Researcher: The surface this minibinder covers, on a regulatory protein from Bacillus, is a patch of aromatic and aliphatic side chains bordered by charged ones.

The target sequence is MSFSHFEKQKAKLFSGVSTVTSNQNEATEKGKIPSMWSLYRERFPHKERQDMKRDTIALYSDYESEEYGAYTFSIGTFADQHEKAANVISLPASEYAVFVSRRGRIEEVVFETWQEIWTWAEKNLRTYTGDYEVYGEQAVNPENAQVAIYIAVDRKK

The 77-residue binder starts as NIPGETEEERRRRLIKRKIRILHFMQLMLPRFLSTYYHFVLDNSPMSAEAAKERFKKAREKHMKELKEEIEELKAQL

The predicted pose of the binder on its target:
Amino acid sequence: MSFSHFEKQKAKLFSGVSTVTSNQNEATEKGKIPSMWSLYRERFPHKERQDMKRDTIALYSDYESEEYGAYTFSIGTFADQHEKAANVISLPASEYAVFVSRRGRIEEVVFETWQEIWTWAEKNLRTYTGDYEVYGEQAVNPENAQVAIYIAVDRKK
Amino acid sequence: NIPGETEEERRRRLIKRKIRILHFMQLMLPRFLSTYYHFVLDNSPMSAEAAKERFKKAREKHMKELKEEIEELKAQL
Repeated sequence: MSFSHFEKQKAKLFSGVSTVTSNQNEATEKGKIPSMWSLYRERFPHKERQDMKRDTIALYSDYESEEYGAYTFSIGTFADQHEKAANVISLPASEYAVFVSRRGRIEEVVFETWQEIWTWAEKNLRTYTGDYEVYGEQAVNPENAQVAIYIAVDRKK
Repeated sequence: NIPGETEEERRRRLIKRKIRILHFMQLMLPRFLSTYYHFVLDNSPMSAEAAKERFKKAREKHMKELKEEIEELKAQL
């Protein structure tokens, strides 16, 4: 349904704001993800982000234990330059399973797409080397948004 | 597949795993939705109060749908 295709990508750099968290923490008042979006807005004002014409990326990396442990959550952009930012993350070359949401209300379509990923029949292919959500031009209208989610996989074993 | 597992034991195991994932989703739902609140404010003229109400309604809808799916699966055990 939301699964689109597999895509190979070279190693790349990510720059933005980051925090370490876990799904257990995010379920409590100790959750950090909402405040990370506020920090990103403050650090990278909307006009500056539009002038760069780059997609906003939400990145999940450095998983300690798949969905059950700690991980790094980051908001930012893939960058060919990182001299301005203290938080540069290297993503290794990887294949990705690409999931493209239906068009709809953003508060519905992104969560529904993650539900499909968490119940995906081929989820044993996941490597947890870095997964990300892409908030690009297709996501700017919150009433009719479409978001792509990239899940790192290894189809060779 | 678990060696020696009957087809009925496998069916029940997979249903219980799905229920566990759905409970995880219920737990994550409030924090997950609040994440997109700021994205909407950046990309829409919507007021903060209208955005809060919208996300409250979305949370209620998703929670109800998850509860219904869990109950449907439990009825299959």

How do they meet?

Modeller: The binder's first helix lies across target Trp37, Ile106, Phe111, Trp114, Trp118 and Tyr135, while its second passes target Glu107 and Glu108. All structures and binding effects here are predictions, not measurements, and may be mistaken.

Researcher: What about a mutant with Tyr36 to Ile and Phe55 to Ala?

Modeller: Tyr36, on the first helix, touches target Ile106, Val110 and Tyr135; Phe55, on the second, touches target Glu107. The pair scores level with the start, which remains the current lead. Ile36 meets target Ile106 and Glu107, and Ala55 makes no lasting contact. Neither ring seems essential, though opposing effects could cancel.

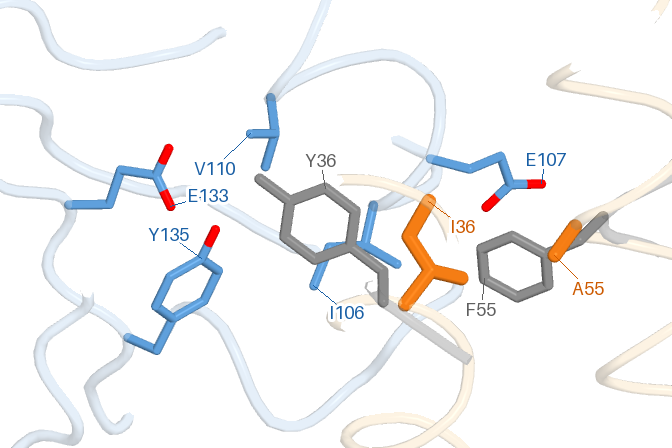
Tyr36 to Ile and Phe55 to Ala, old side chains gray and new orange, with target residues including Ile106, Glu107 and Tyr135 in blue. Each close-up shows one of several predicted models, with close polar atoms joined by dashes; the discussion ignores those that don't recur across predictions.

Researcher: Arg17 to Lys with Val40 to Ile?

Modeller: Both are on the first helix, Arg17 near the like-charged target Lys123 and Val40 against target Pro142. The mutant is computed to be neutral and is not kept. Lys17 has no settled partner, while Ile40 adds target Ile106, apparently to little effect.

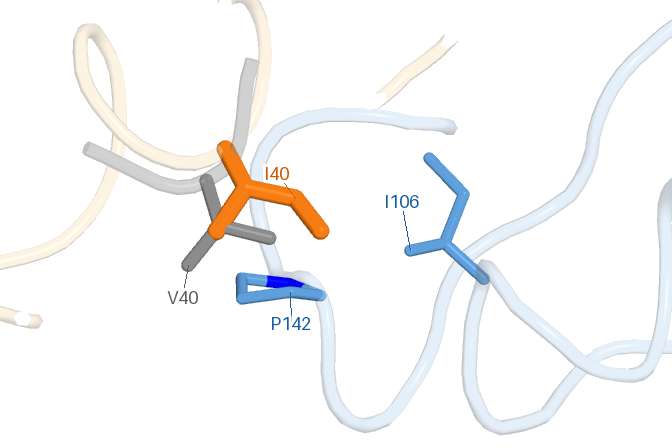
Val40 to Ile, beside target Ile106 and Pro142.

Researcher: Phe39 to Leu with Arg54 to Gln?

Modeller: Phe39 nestles among target Trp37, Ile106, Tyr135 and Ala139. Arg54, on the second helix, forms salt bridges with target Glu107 and Glu143 and a hydrogen bond to the Pro142 backbone. This mutant is inferior by the score. It cannot be placed reliably on the target, so lost packing or lost charge pairing are only guesses at the cause.

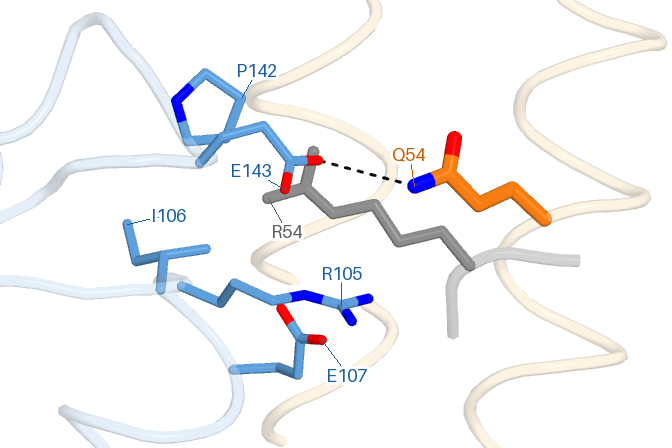
Arg54 to Gln, with target Glu107, Pro142 and Glu143.

Researcher: Met28 to Ala with Tyr36 to Leu?

Modeller: Met28, on the first helix, touches target Asn23, and Tyr36 lies against target Ile106, Val110 and Tyr135. The pair is computed to be far more favorable and becomes the current lead. Both smaller residues keep those partners, and binder Leu27, Ser34 and Asp42 gain contacts with target Gln24, Ile33 and His46, respectively. Less bulk may let the helix settle better, but neither mutation can be credited alone.

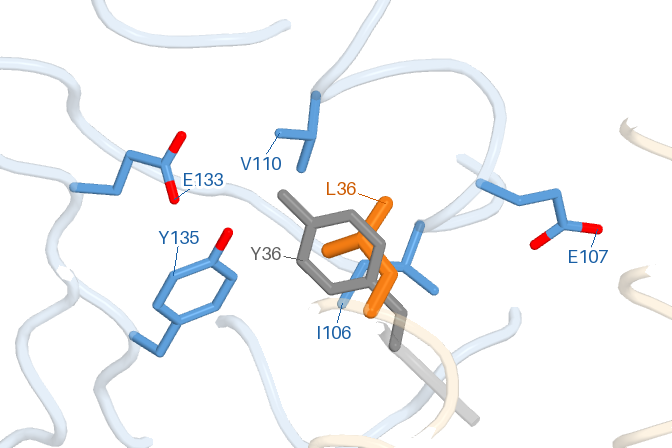
Tyr36 to Leu, among target Ile106, Val110 and Tyr135.

Researcher: On that background, Ala58 to Lys?

Modeller: Ala58, on the second helix, rests against target Glu107. The change is computed to be unfavorable. Lys58 forms a salt bridge with target Glu108, but binder Lys61 loses its own, so the new charge probably just displaces an existing pairing.

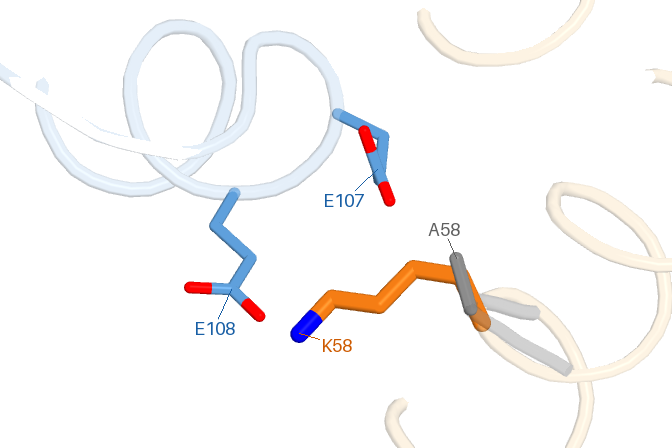
Ala58 to Lys, beside target Glu107 and Glu108.

Researcher: Arg17 to Glu?

Modeller: Arg17 still holds a positive charge near target Lys123. The mutant is superior by the score and is carried forward. Glu17 makes no persistent contact, so the likely benefit is a better match of charges at a distance.

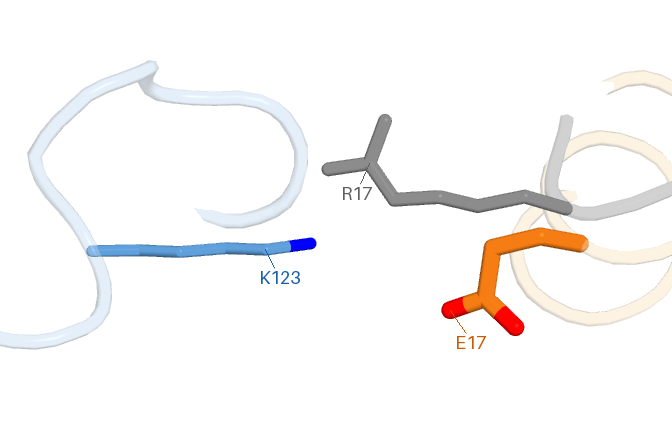
Arg17 to Glu, with target Lys123.

Researcher: Arg54 to Lys?

Modeller: Arg54 bridges target Glu107 and Glu143 and bonds to Pro142, but sits near the target's positive Arg105. The score hardly moves, so Arg stays. Lys54 preserves both bridges and the hydrogen bond, which plausibly explains the tie.

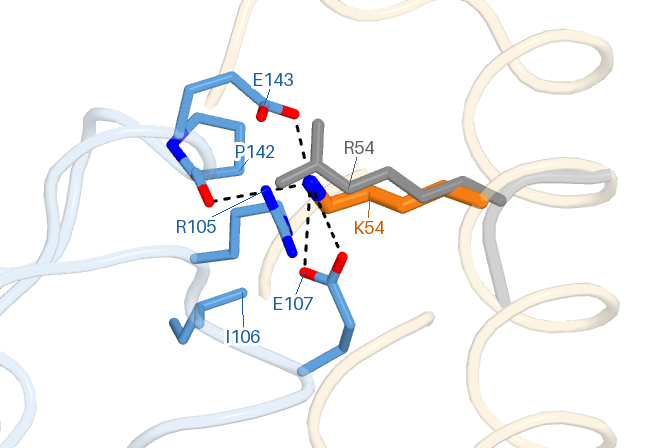
Arg54 to Lys, with target Arg105, Glu107, Pro142 and Glu143.

Researcher: Arg31 to Tyr?

Modeller: Arg31, on the first helix, lies along target Glu26, Tyr60 and Tyr71. By the score, this mutant is far inferior. Tyr31 instead meets target Thr19, Thr21, Ile33 and Phe73 and hydrogen-bonds to Glu29, while binder Ala28 loses target Trp118. The rigid ring seems to shift the helix from its seat.

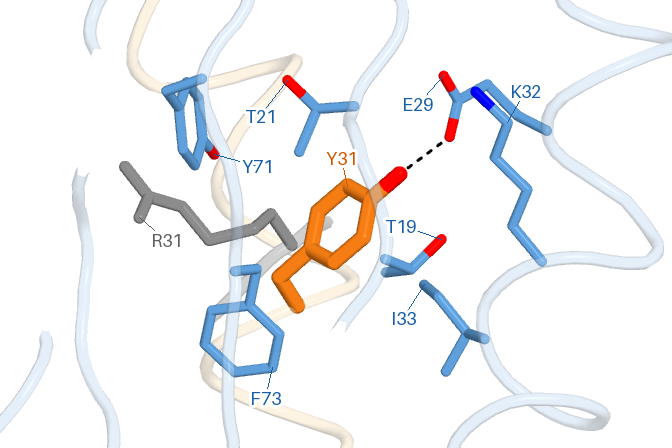
Arg31 to Tyr, with target Thr19, Thr21, Glu29, Ile33 and Phe73.

Researcher: Arg54 to Leu?

Modeller: That replaces the charge paired with target Glu107 and Glu143. It is computed to be about neutral, and the current lead stands. Leu54 only leans on target Glu107. Perhaps the bridges are worth little, or relief from repulsion by target Arg105 offsets their loss.

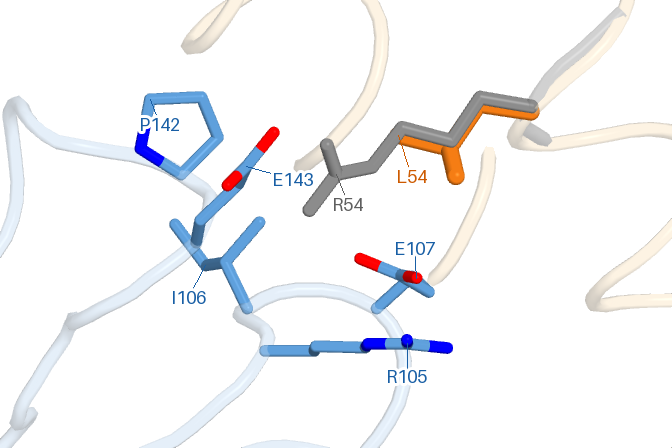
Arg54 to Leu, with target Arg105, Glu107 and Glu143.

Researcher: Arg31 to Tyr together with Asp42 to Ile?

Modeller: Arg31 has the same partners as before. Asp42, late in the first helix, pairs with target Arg41 and Arg49. The combination is computed to be strongly unfavorable. Tyr31 now hydrogen-bonds to target Tyr60, and Ile42 touches target Trp37 and Arg41 without salt bridges. Since Tyr31 alone is very costly, the share due to Ile42 is unclear.

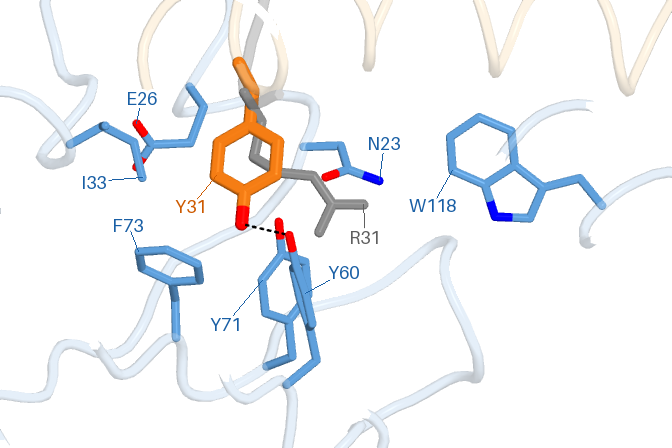
Arg31 to Tyr, with target Glu26, Ile33, Tyr60 and Phe73.

Researcher: His38 to Gly?

Modeller: His38, on the first helix, touches target Pro34 and Trp37 and hydrogen-bonds to Arg41. The mutant ties with the current lead and is set aside. Gly38 only grazes target Trp37, but binder Ser34 picks up target Pro34 and binder Thr35 gains a backbone hydrogen bond with target Trp37, possibly compensating.

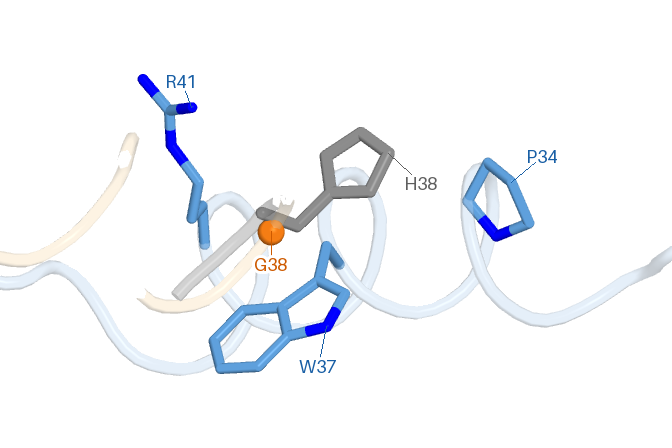
His38 to Gly, beside target Pro34, Trp37 and Arg41.

Researcher: Phe32 to Val?

Modeller: Phe32, on the first helix, presses against target Phe111, Trp114 and Trp118. Valine is superior by the score and joins the current lead. It keeps target Phe111 and Trp114, while binder Leu33 reaches target Glu107 and binder Thr35 reaches target Tyr135. A compact hydrophobic group probably fits more easily among those large rings.

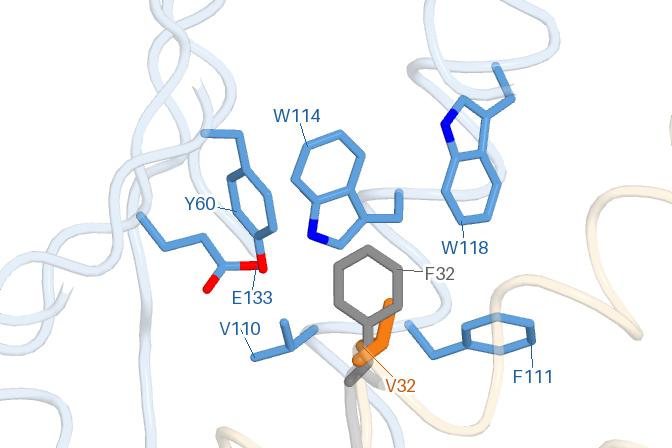
Phe32 to Val, among target Phe111, Trp114 and Trp118.

Researcher: Phe24 to Met?

Modeller: Phe24, earlier on that helix, contacts target Glu67, Tyr68 and Trp118. The score is essentially unchanged, so Phe stays. Met24 reaches all three, suggesting that a ring is unnecessary.

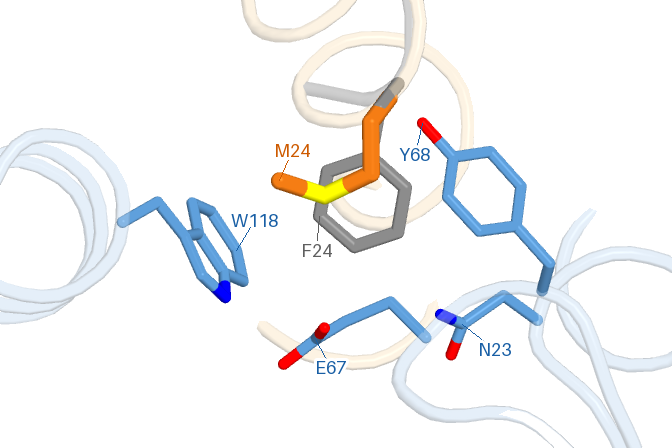
Phe24 to Met, with target Glu67, Tyr68 and Trp118.

Researcher: And Phe24 to Leu?

Modeller: The same three contacts are at stake. This too is computed to be neutral and is not adopted. Leu24 retains them all, so a sizeable nonpolar side chain appears sufficient.

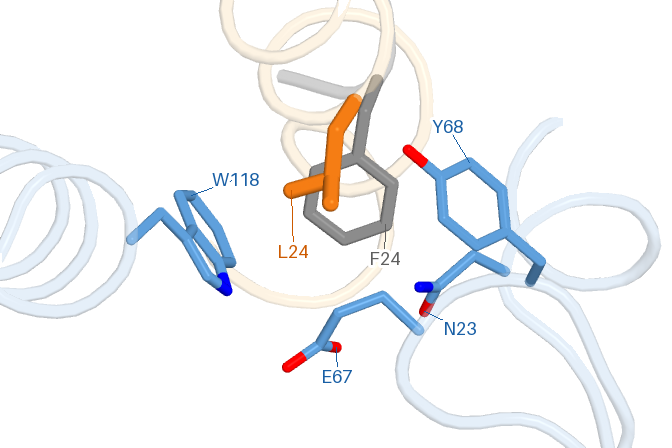
Phe24 to Leu, with target Glu67, Tyr68 and Trp118.

Researcher: Phe24 to Asp with Leu29 to Gly?

Modeller: Phe24 covers that same patch, and Leu29 lies on target Phe111. The pair is markedly inferior by the score. Asp24 keeps only target Tyr68, Gly29 scarcely reaches target Phe111, and binder Val32 loses that ring too. Lost hydrophobic cover, an acid near target Glu67 and a helix-loosening glycine could each contribute.

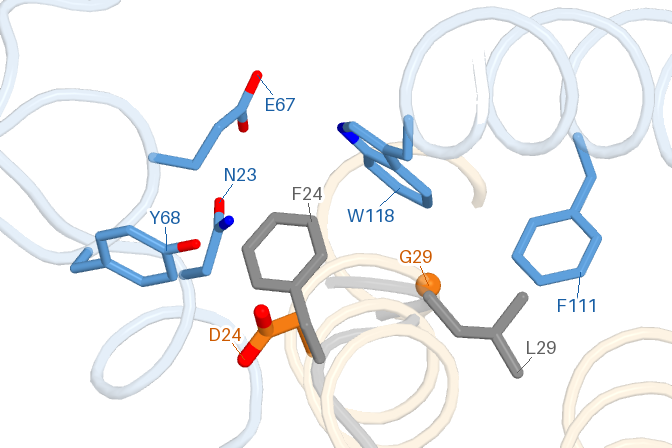
Phe24 to Asp and Leu29 to Gly, with target Glu67, Tyr68, Phe111 and Trp118.

Researcher: Leu36 to Pro?

Modeller: Leu36 sits against target Ile106, Val110 and Tyr135. The mutant is comparable by the score, and Leu is retained. Pro36 keeps all three partners, although binder Phe39 loses target Trp37 and Ile106. Proline usually strains a helix, and the contacts do not explain the tolerance.

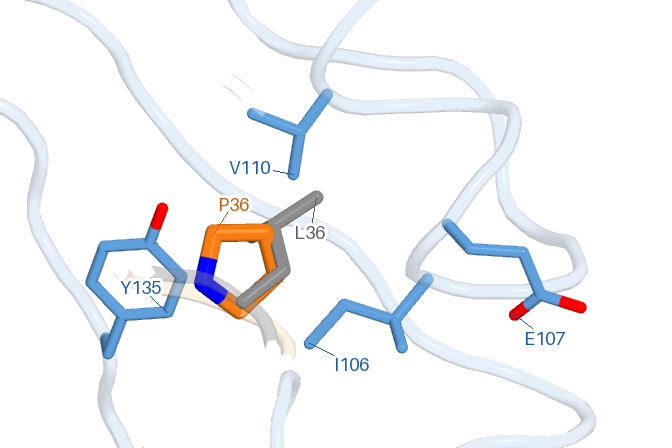
Leu36 to Pro, among target Ile106, Val110 and Tyr135.

Researcher: Which design ranks highest overall?

Modeller: The one carrying Arg17 to Glu, Met28 to Ala, Phe32 to Val and Tyr36 to Leu. It is far superior to the start by the score, with a confidently predicted interface.

Its sequence is NIPGETEEERRRRLIKEKIRILHFMQLALPRVLSTLYHFVLDNSPMSAEAAKERFKKAREKHMKELKEEIEELKAQL

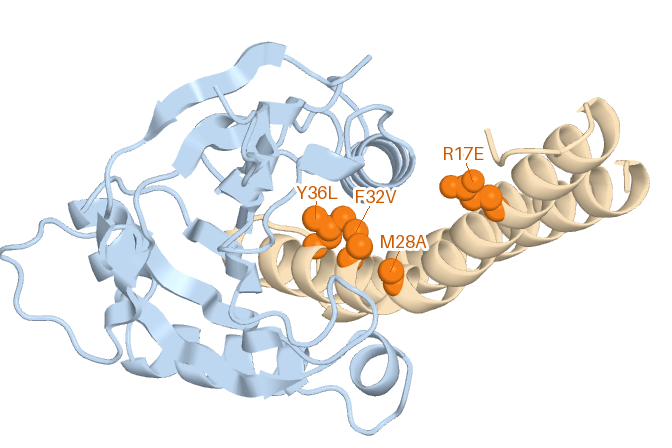
The final complex, target pale blue and binder pale orange, with side chains that differ from the start as orange spheres.

Researcher: What does this target want from a binder?

Modeller: The predictions favor a hydrophobic first helix with bulk in selected places: Phe, Met or Leu at 24 against target Tyr68 and Trp118, Leu29 on target Phe111, and Phe39 between target Trp37 and Tyr135. They prefer compact Val at 32 and, as a pair, Ala28 and Leu36. Around that core they favor Glu at 17 and Arg31, which in the final model bonds to target Asn23, Tyr60 and Glu67. Binder Asp42 and Lys61 pair with target Arg49 and Glu108, while binder positions 38 and 54 tolerate the single changes tried. The predictions argue against Tyr at 31, Lys at 58, Leu39 combined with Gln54, and stripping the hydrophobic side chains from 24 and 29 together.